An aspartate on a helix, with a leucine and a tyrosine nearby, marks this site on the yeast (Saccharomycetales) actin-related protein 2/3 complex subunit 5. The binder is a nanobody, numbered sequentially along its chain. Every structure and binding outcome here is a computed prediction, with no affinity measurement behind it.

Target: MEDWRRIDIDAYDPDRGLTEEDLRPAAAPVTSQEVSTKAQQVRTLSGRGSFGDSLAYALTDPPYGADEGSKALYLSSVLEALQGVKQSEIPEVVKSLDRDQQDALIKVIYRGMETKDGQKQGGLLLSWFDKTIEVTGNGPIVRYMSDKRVL

Starting nanobody: QVQLVESGGGLVQPGGSLRLSCAASGFTISAYSMGWFRQDPGKEREFVAALFPGSGSTAYADSVKGRFTISRDNAKNTLYLQMNNPKPEDTAVYYCARSNRSSGPYSAEEYNYWGQGTQVTVSS

Predicted complex (target, then binder):
């Protein structure tokens, strides 16, 4: 009786509930040029040593509607800015961010932990995570769990 | 540490011109949305113009569009409002403000830092 295997195979369309696309909100489209311009400005501000301003700019209106290559470029620029902030200054930088920027910061940290390049900087990301939550409490994490916009 | 200081207000005739300045310190002006607001006594602050970070896109209230121009000088870290062809209804205290949001901050509650204001009086 080969029916069990045929039946199981045909019935095994990936009806596994939610896919990654099902969880992703419909964000306004962002062109690759727009993201490249944003990442370039982030790097310019970082290159001047203005890391707090670089992060404030980067975390304003993140490119949720961009393609994956552009999101990787954006993430790289933000990770570079995070590296530039002295550990003792992280709490002050986080306090200078508004709620939307703090929520975006949490998304950057989680997204960075998922990538190979970000995992090479796991200590940096964990330090930023710990100090961010110390300032904000758990609100950004709770909002992250329910927010469909992804980086 | 963040400071915004307006200057350049005063008396101006209808049809003349006036340029307001806002000197910023403690932050890089090009990294933030910057705005001009105005206020009559007893009323809420009214949006006039915004300049967004990066490319420098602008937005204007309908009442000033075509007459006022917002701009910045990154080397001087200074925001400007060029007021051409002012009308008596433009008489108000004008405020410079900074927001962390990159787009759409048309209400005063979306701005985090404010200057002390400069009076503009348009005589008839």
């Amino acid at each position: 009786m080969e029916d069990w295997r045929r039946i199981d195979i045909d019935a095994y369309d990936p009806d596994r509930g939610l896919t990654e696309e099902d969880l992703r909100p419909a964000a306004a489209p962002v062109t690759s040029q727009e993201v490249s311009t944003k990442a370039q400005q982030v790097r310019t501000l970082s290159g001047r040593g203005s890391f707090g301003d670089s992060l404030a700019y980067a975390l304003t209106d993140p490119p949720y509607g961009a393609d994956e290559g552009s999101k990787a470029l954006y993430l790289s620029s933000v990770l570079e800015a995070l590296q530039g902030v002295k550990q003792s200054e992280i709490p002050e930088v986080v306090k200078s961010l508004d709620r939307d920027q703090q929520d975006a910061l949490i998304k950057v940290i989680y997204r960075g932990m998922e990538t190979k390049d970000g995992q090479k900087q796991g200590g940096l990301l964990l330090s930023w995570f710990d100090k961010t939550i110390e300032v904000t409490g758990n609100g950004p994490i709770v909002r992250y769990m329910s927010d469909k916009r992804v980086l | 540490q963040v400071q915004l200081v307006e200057s350049g207000g005063g008396l101006v005739q209808p049809g003349g011109s006036l340029r307001l300045s806002c000197a910023a310190s403690g932050f890089t002006i090009s990294a933030y949305s910057m705005g001009w607001f105005r206020q009559d006594p007893g009323k809420e602050r009214e949006f006039v113009a915004a300049l967004f970070p990066g490319s420098g896109s602008t937005a204007y209230a309908d009442s000033v569009k075509g007459r006022f121009t917002i701009s910045r000088d990154n080397a001087k870290n200074t925001l400007y409002l060029q007021m051409n062809n002012p009308k008596p209804e433009d008489t108000a205290v004008y405020y410079c403000a900074r927001s962390n949001r990159s787009s759409g901050p048309y209400s005063a509650e979306e701005y985090n830092y404010w200057g002390q204001g400069t009076q503009v009086t348009v005589s008839s």

That aspartate is the target's D53, which meets T28, A31 and Y32 of the binder's CDR1 loop. In CDR2, P53 rests on target Y57, while CDR3 reaches target T60, D61, D100 and Q101. Each trial edits the parent, meaning the best design so far.

Trial 1 pairs A31L with S103D. In the parent, A31 packs against target D53, and S103 in CDR3 grazes target D61. When introduced into this binder, the edits are predicted to impair binding severely. No reliable pose emerges. Leucine may be too bulky beside D53, or the new aspartate may repel D61. The parent stays.

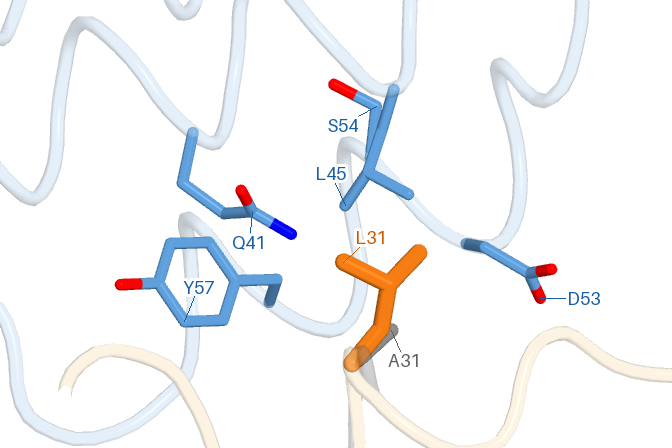
A31L overlaid on the parent's pose near target L45, D53 and Y57, with the old side chain gray, the new one orange and target residues blue. Each close-up shows one of several predicted models, with close polar atoms joined by dashes; the discussion ignores those that don't recur across predictions.

Trial 2 makes S30E and R101S. Binder S30 only brushes target Q41, whereas R101 forms a salt bridge with target D100. Consider this pair, which tends to improve predicted binding. E30 packs on target L45 and forms a salt bridge with R48, and binder T28 gains a hydrogen bond to target S50. S101 gives up the old bridge and just skims target D98. Glutamate plausibly suits this spot because its methylenes can cover the leucine while its charge reaches the arginine, though neither edit is tested alone. Both carry forward.

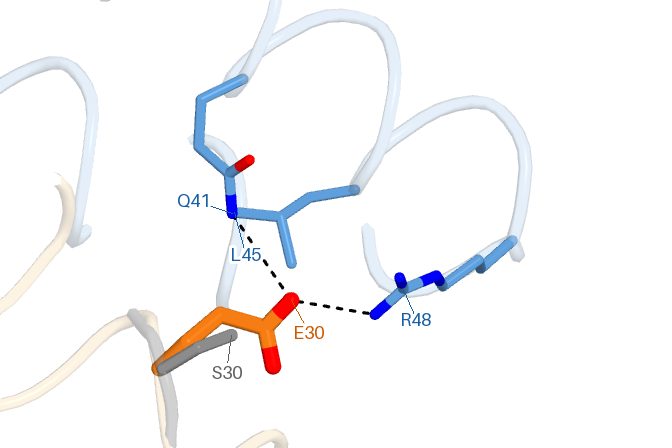
S30E beside target Q41, L45 and R48.

Trial 3 combines A31S and S101L, replacing the methyl that lies against target D53 and the serine at the edge of target D98. When these enter the parent, predicted binding declines sharply. The variant has no dependable pose. A hydroxyl may fit poorly where the methyl sits, or leucine may be unwelcome near the target's acidic loop. Neither edit is kept.

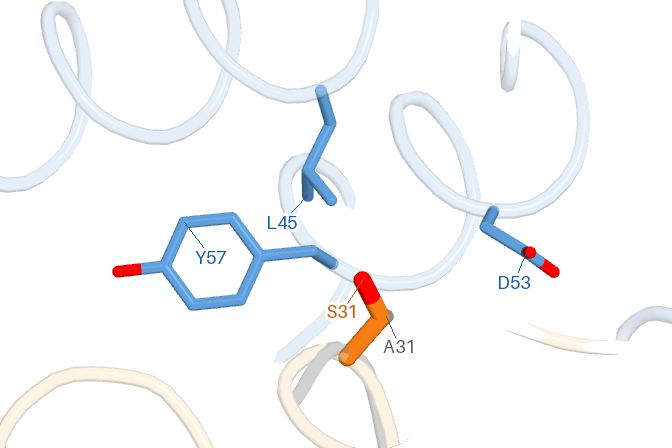
A31S overlaid on the parent's pose, with target L45, D53 and Y57.

Trial 4 introduces G104R and E110V at CDR3 positions with no steady hold on the target. Here's my read of the prediction: probably a gain in affinity. Neither new side chain makes a lasting contact, but the pose shifts, and binder N100 regains packing and a hydrogen bond with target Q101. The effect looks indirect. Replacing glycine may stiffen the loop, and both edits make the binder more positive near an acidic surface. This variant becomes the parent.

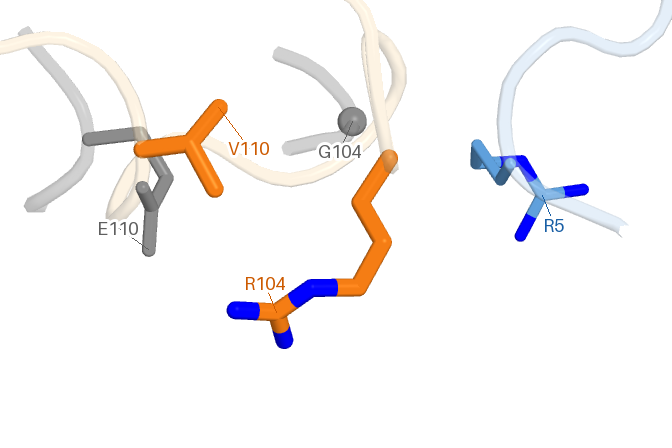
G104R and E110V, with target R5.

Trial 5 tries F27P with S103A. Binder F27 lightly touches target D53, and S103 now brushes target R5. If these edits were made, binding would be expected to suffer badly. No convincing pose is found. Phenylalanine at this position commonly supports CDR1 from within, so proline could distort the loop that meets D53, although S103A may contribute. The parent is retained.

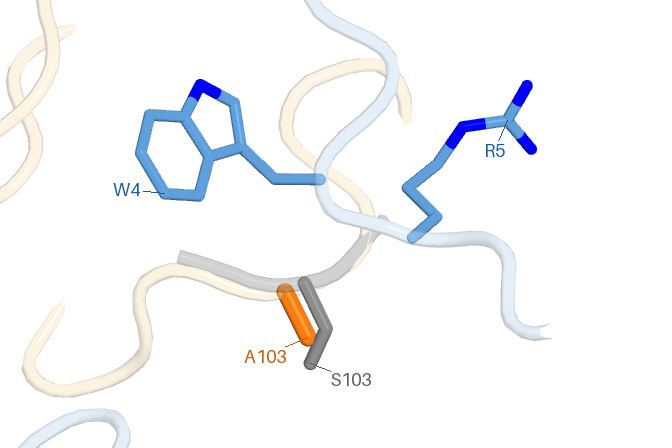
S103A overlaid on the parent's pose, near target W4 and R5.

Trial 6 takes S103A again, this time with P105S. S103 has only its faint contact with target R5, and P105 has no consistent partner. Introduced together, the edits are predicted to impair binding. In a shifted pose, A103 grazes target D98 and S105 stays free. Binder E30 gains a hydrogen bond to target Q41, and S102 engages T60 and D98, but binder N100 loses its hold on target T60 and Q101. Removing proline may loosen CDR3. The edits are dropped, though the surviving pose points to F27P as the bigger problem in trial 5.

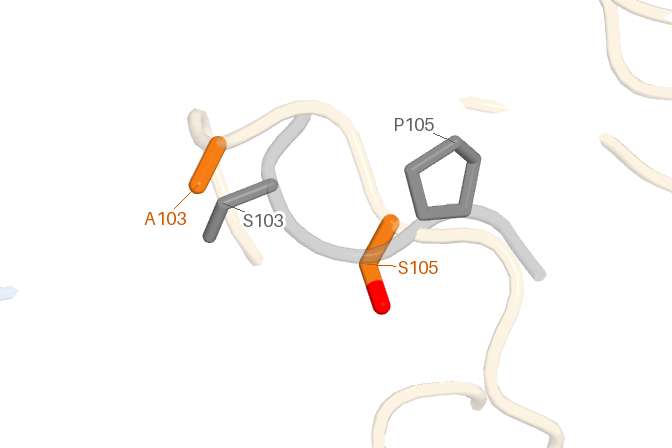
S103A and P105S, with the parent overlaid on the new pose and no target residue close enough to draw.

Trial 7 makes Y32H and S101H. Binder Y32 hydrogen-bonds to target D53 and packs against D53 and A56, while S101 barely reaches D98. Consider these histidines, which tend to worsen modelled binding greatly. The complex has no trustworthy pose. Histidine can donate a hydrogen bond, but it is shorter than tyrosine and may not reach the aspartate. With H101 also present the cause is uncertain, and the parent stands.

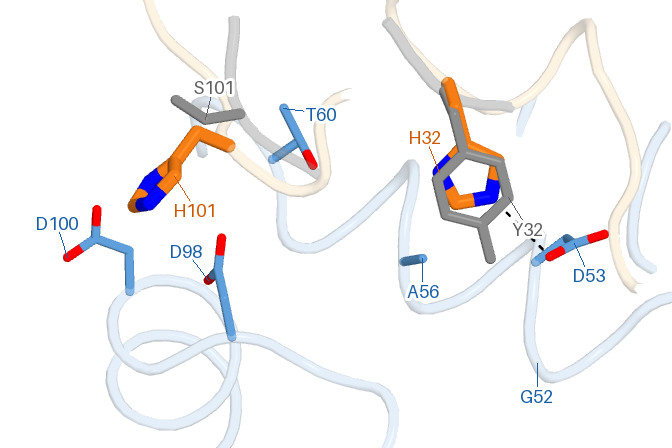
Y32H and S101H among target D53, A56, T60, D98 and D100.

Trial 8 moves an arginine along CDR3 with S103R and R104G. S103 skims target R5, and R104 has no steady contact. When the pair is introduced into the parent, predicted binding declines. R103 does form a salt bridge with target D100, but the pose shifts, parting binder N100 from target Q101 and breaking the hydrogen bond from binder S102 to target D61. A new salt bridge need not repay what its neighbours lose, and glycine may make the loop floppier. Neither edit carries forward.

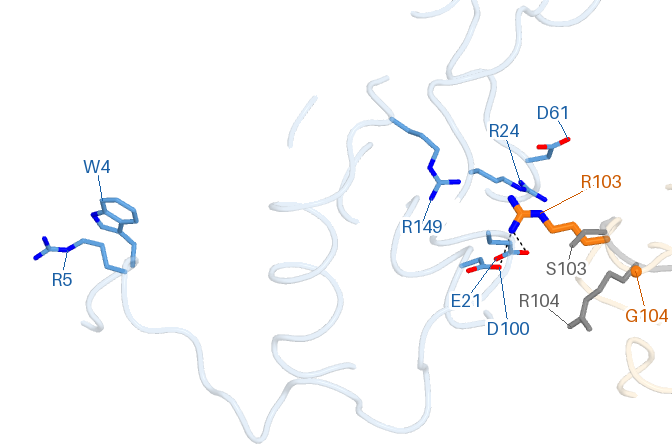
S103R and R104G, with target residues including R5, D61 and D100.

Trial 9 pairs G54E in CDR2 with S103V. G54 lies lightly against target Q41 and Y57, and S103 against R5. My read of the model is a probable large loss in affinity. No pose can be assigned with confidence. Glycine may allow a turn or a close approach that glutamate cannot, though the branched valine could also disturb CDR3. The parent is unchanged.

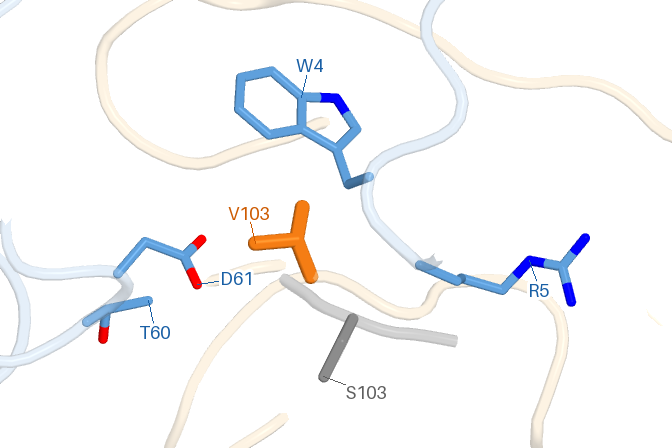
S103V overlaid on the parent's pose, with target W4, R5, T60 and D61.

Trial 10 combines S57H in CDR2 with R104E, and neither old residue holds the target steadily. If these edits were made, the prediction is that binding would be compromised. The pose moves, yet neither new residue finds a partner, so contacts do not explain the loss. Charge reversal near the target's acidic residues is one possibility. Both edits are set aside.

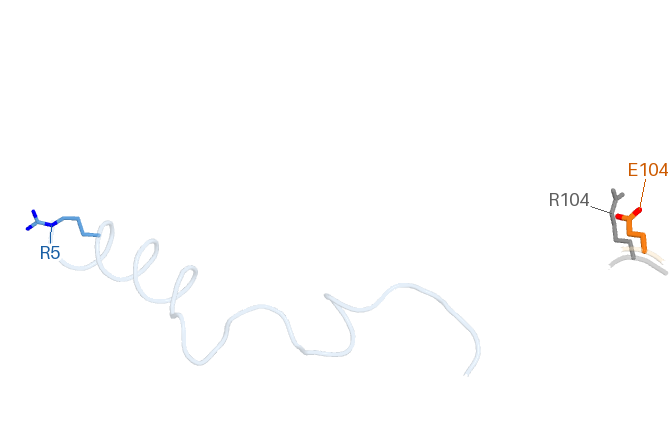
R104E, with target R5.

Trial 11 makes F27W and R104A, changing a ring that grazes target D53 and an arginine without a stable contact. When introduced into this binder, they are predicted to impair binding heavily. No reliable pose remains. Variants with glycine or glutamate at 104 still dock, so I suspect the larger tryptophan of disrupting CDR1. The parent stays.

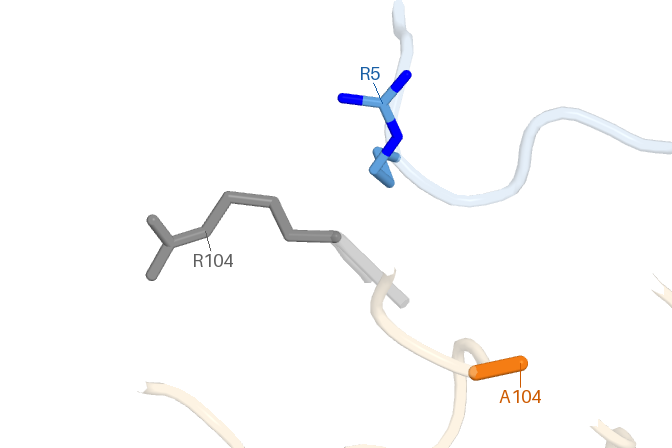
R104A overlaid on the parent's pose, near target R5.

Trial 12 replaces tyrosines through Y32V and Y106R. Binder Y32 bonds to target D53 and covers A56, while Y106 in CDR3 packs on target R5. Consider this pair, which tends to worsen predicted binding drastically. The model settles on no credible pose. Valine offers neither the ring nor the hydroxyl, and arginine at 106 could repel R5, so either might be responsible. Neither is kept.

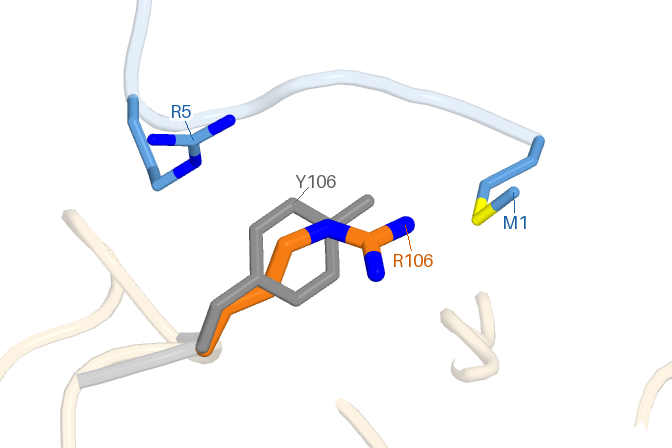
Y106R overlaid on the parent's pose, with target M1 and R5.

Trial 13 introduces T28S and S55V. Binder T28 packs on target L45 and D53, hydrogen-bonds to S50, and bonds to D53 through both side chain and backbone. S55 in CDR2 has no steady contact. When these edits enter the parent, predicted binding improves. S28 keeps the contacts with D53 but lets go of L45 and S50, and V55 stays free. As the pose shifts, binder E30 bonds to target Q41 and S102 engages T60 and D98, while binder N100 loses hydrogen bonds to target T60, S96 and Q101. Shedding a methyl may let CDR1 settle better, but a similar rearrangement accompanies the loss in trial 6, so the contacts alone do not explain the gain. Both edits carry forward.

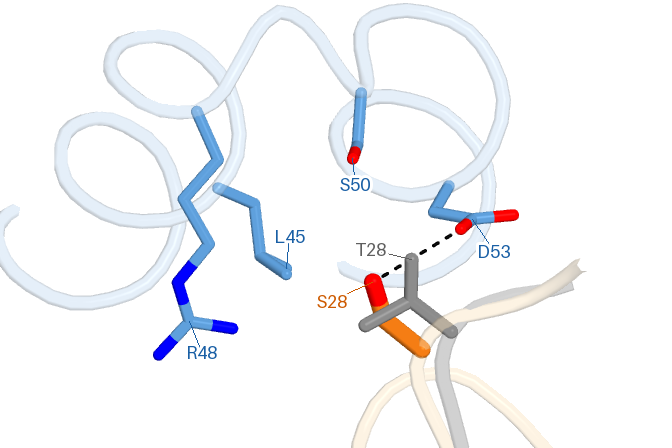
T28S beside target L45, R48, S50 and D53.

Trial 14 tries S57N in CDR2 and A108P in CDR3, where neither residue regularly touches the target. Here's my read of this prediction: probably a loss in affinity. The new residues also make no lasting contact. Binder N100 returns to target T60 and S96 and packs on D98, while E30 loses its bond to Q41 and S102 loses contacts with T60 and D98. Proline may reshape CDR3 from a distance. The parent is retained.

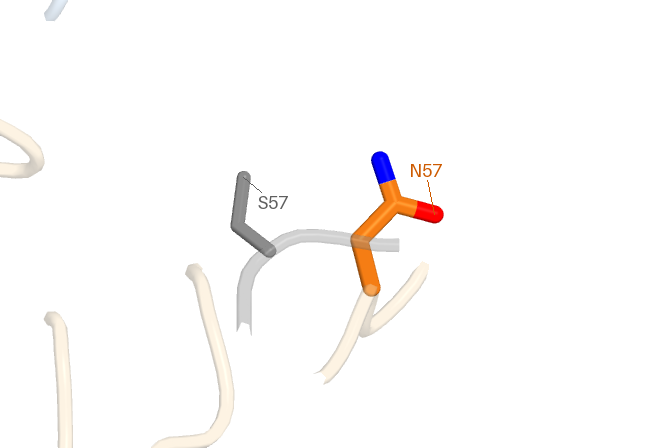
S57N, with no target residue close enough to draw.

Trial 15 pairs Y32Q with S101N, altering the tyrosine against target D53 and A56 and the serine bordering D98. If these were made, modelled binding would probably be severely compromised. No dependable pose appears. Glutamine can hydrogen-bond but lacks a rigid ring. Like histidine and valine, it hints that tyrosine's shape and reach matter, although each comes with a second edit. The parent stands.

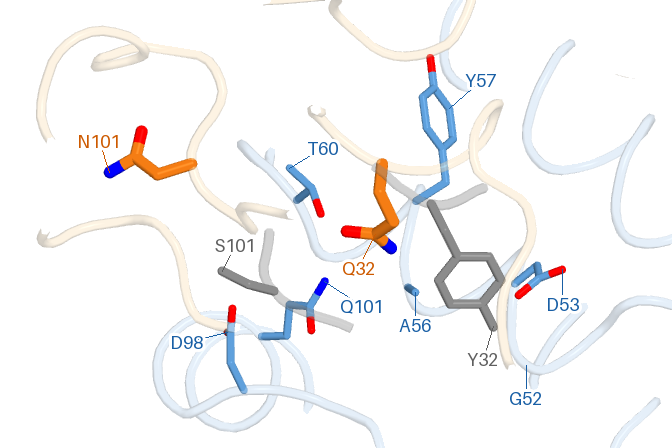
Y32Q and S101N, with target residues including D53, A56, T60 and D98.

Trial 16 makes A31F and S101P. A31 sits against target D53, and S101 just touches D98. Introduced into this binder, the pair is predicted to impair binding greatly. The nanobody adopts a different pose, with F31 on target Q41 and Y57 and P101 on Y57 and T60. The ring may not fit alanine's space, or proline may redirect CDR3. Neither edit is kept.

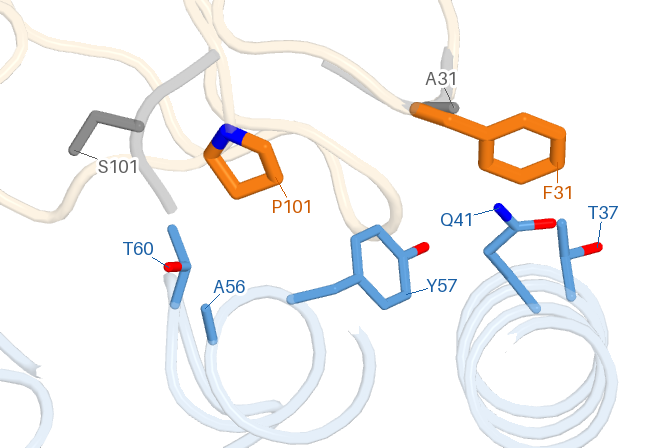
A31F and S101P near target Q41, Y57 and T60, with the parent overlaid on the new pose.

The best design overall comes from trial 13 and carries T28S, S30E, S55V, R101S, G104R and E110V. It is predicted to bind far better than the start, with a confidently modelled interface.

Final nanobody: QVQLVESGGGLVQPGGSLRLSCAASGFSIEAYSMGWFRQDPGKEREFVAALFPGVGSTAYADSVKGRFTISRDNAKNTLYLQMNNPKPEDTAVYYCARSNSSSRPYSAEVYNYWGQGTQVTVSS

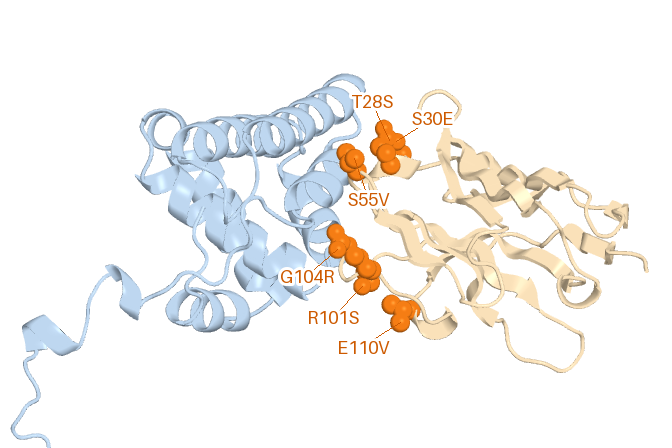
The final complex, with the target pale blue, the binder pale orange and side chains that differ from the start as orange spheres.

The predictions favor a binder that surrounds target D53 with CDR1: a small hydroxyl side chain at 28, alanine at 31, and tyrosine at 32, which also covers A56. Glutamate at 30 suits the target's Q41, L45 and R48, and binder P53 supplies packing against Y57. In CDR3 they favor serine at 102, which packs on target T60 and Q101 and hydrogen-bonds to D98, and arginine at 104, which forms a salt bridge with target D61 in the final model.

They disfavor replacing binder F27, A31 or Y32, since every such variant suffers a large predicted loss, and they suggest caution with G54, S103 and CDR3 prolines, whether added or removed. A salt bridge to target D100 appears dispensable. Because all edits come in pairs, these preferences are inferences, strongest where several substitutions agree.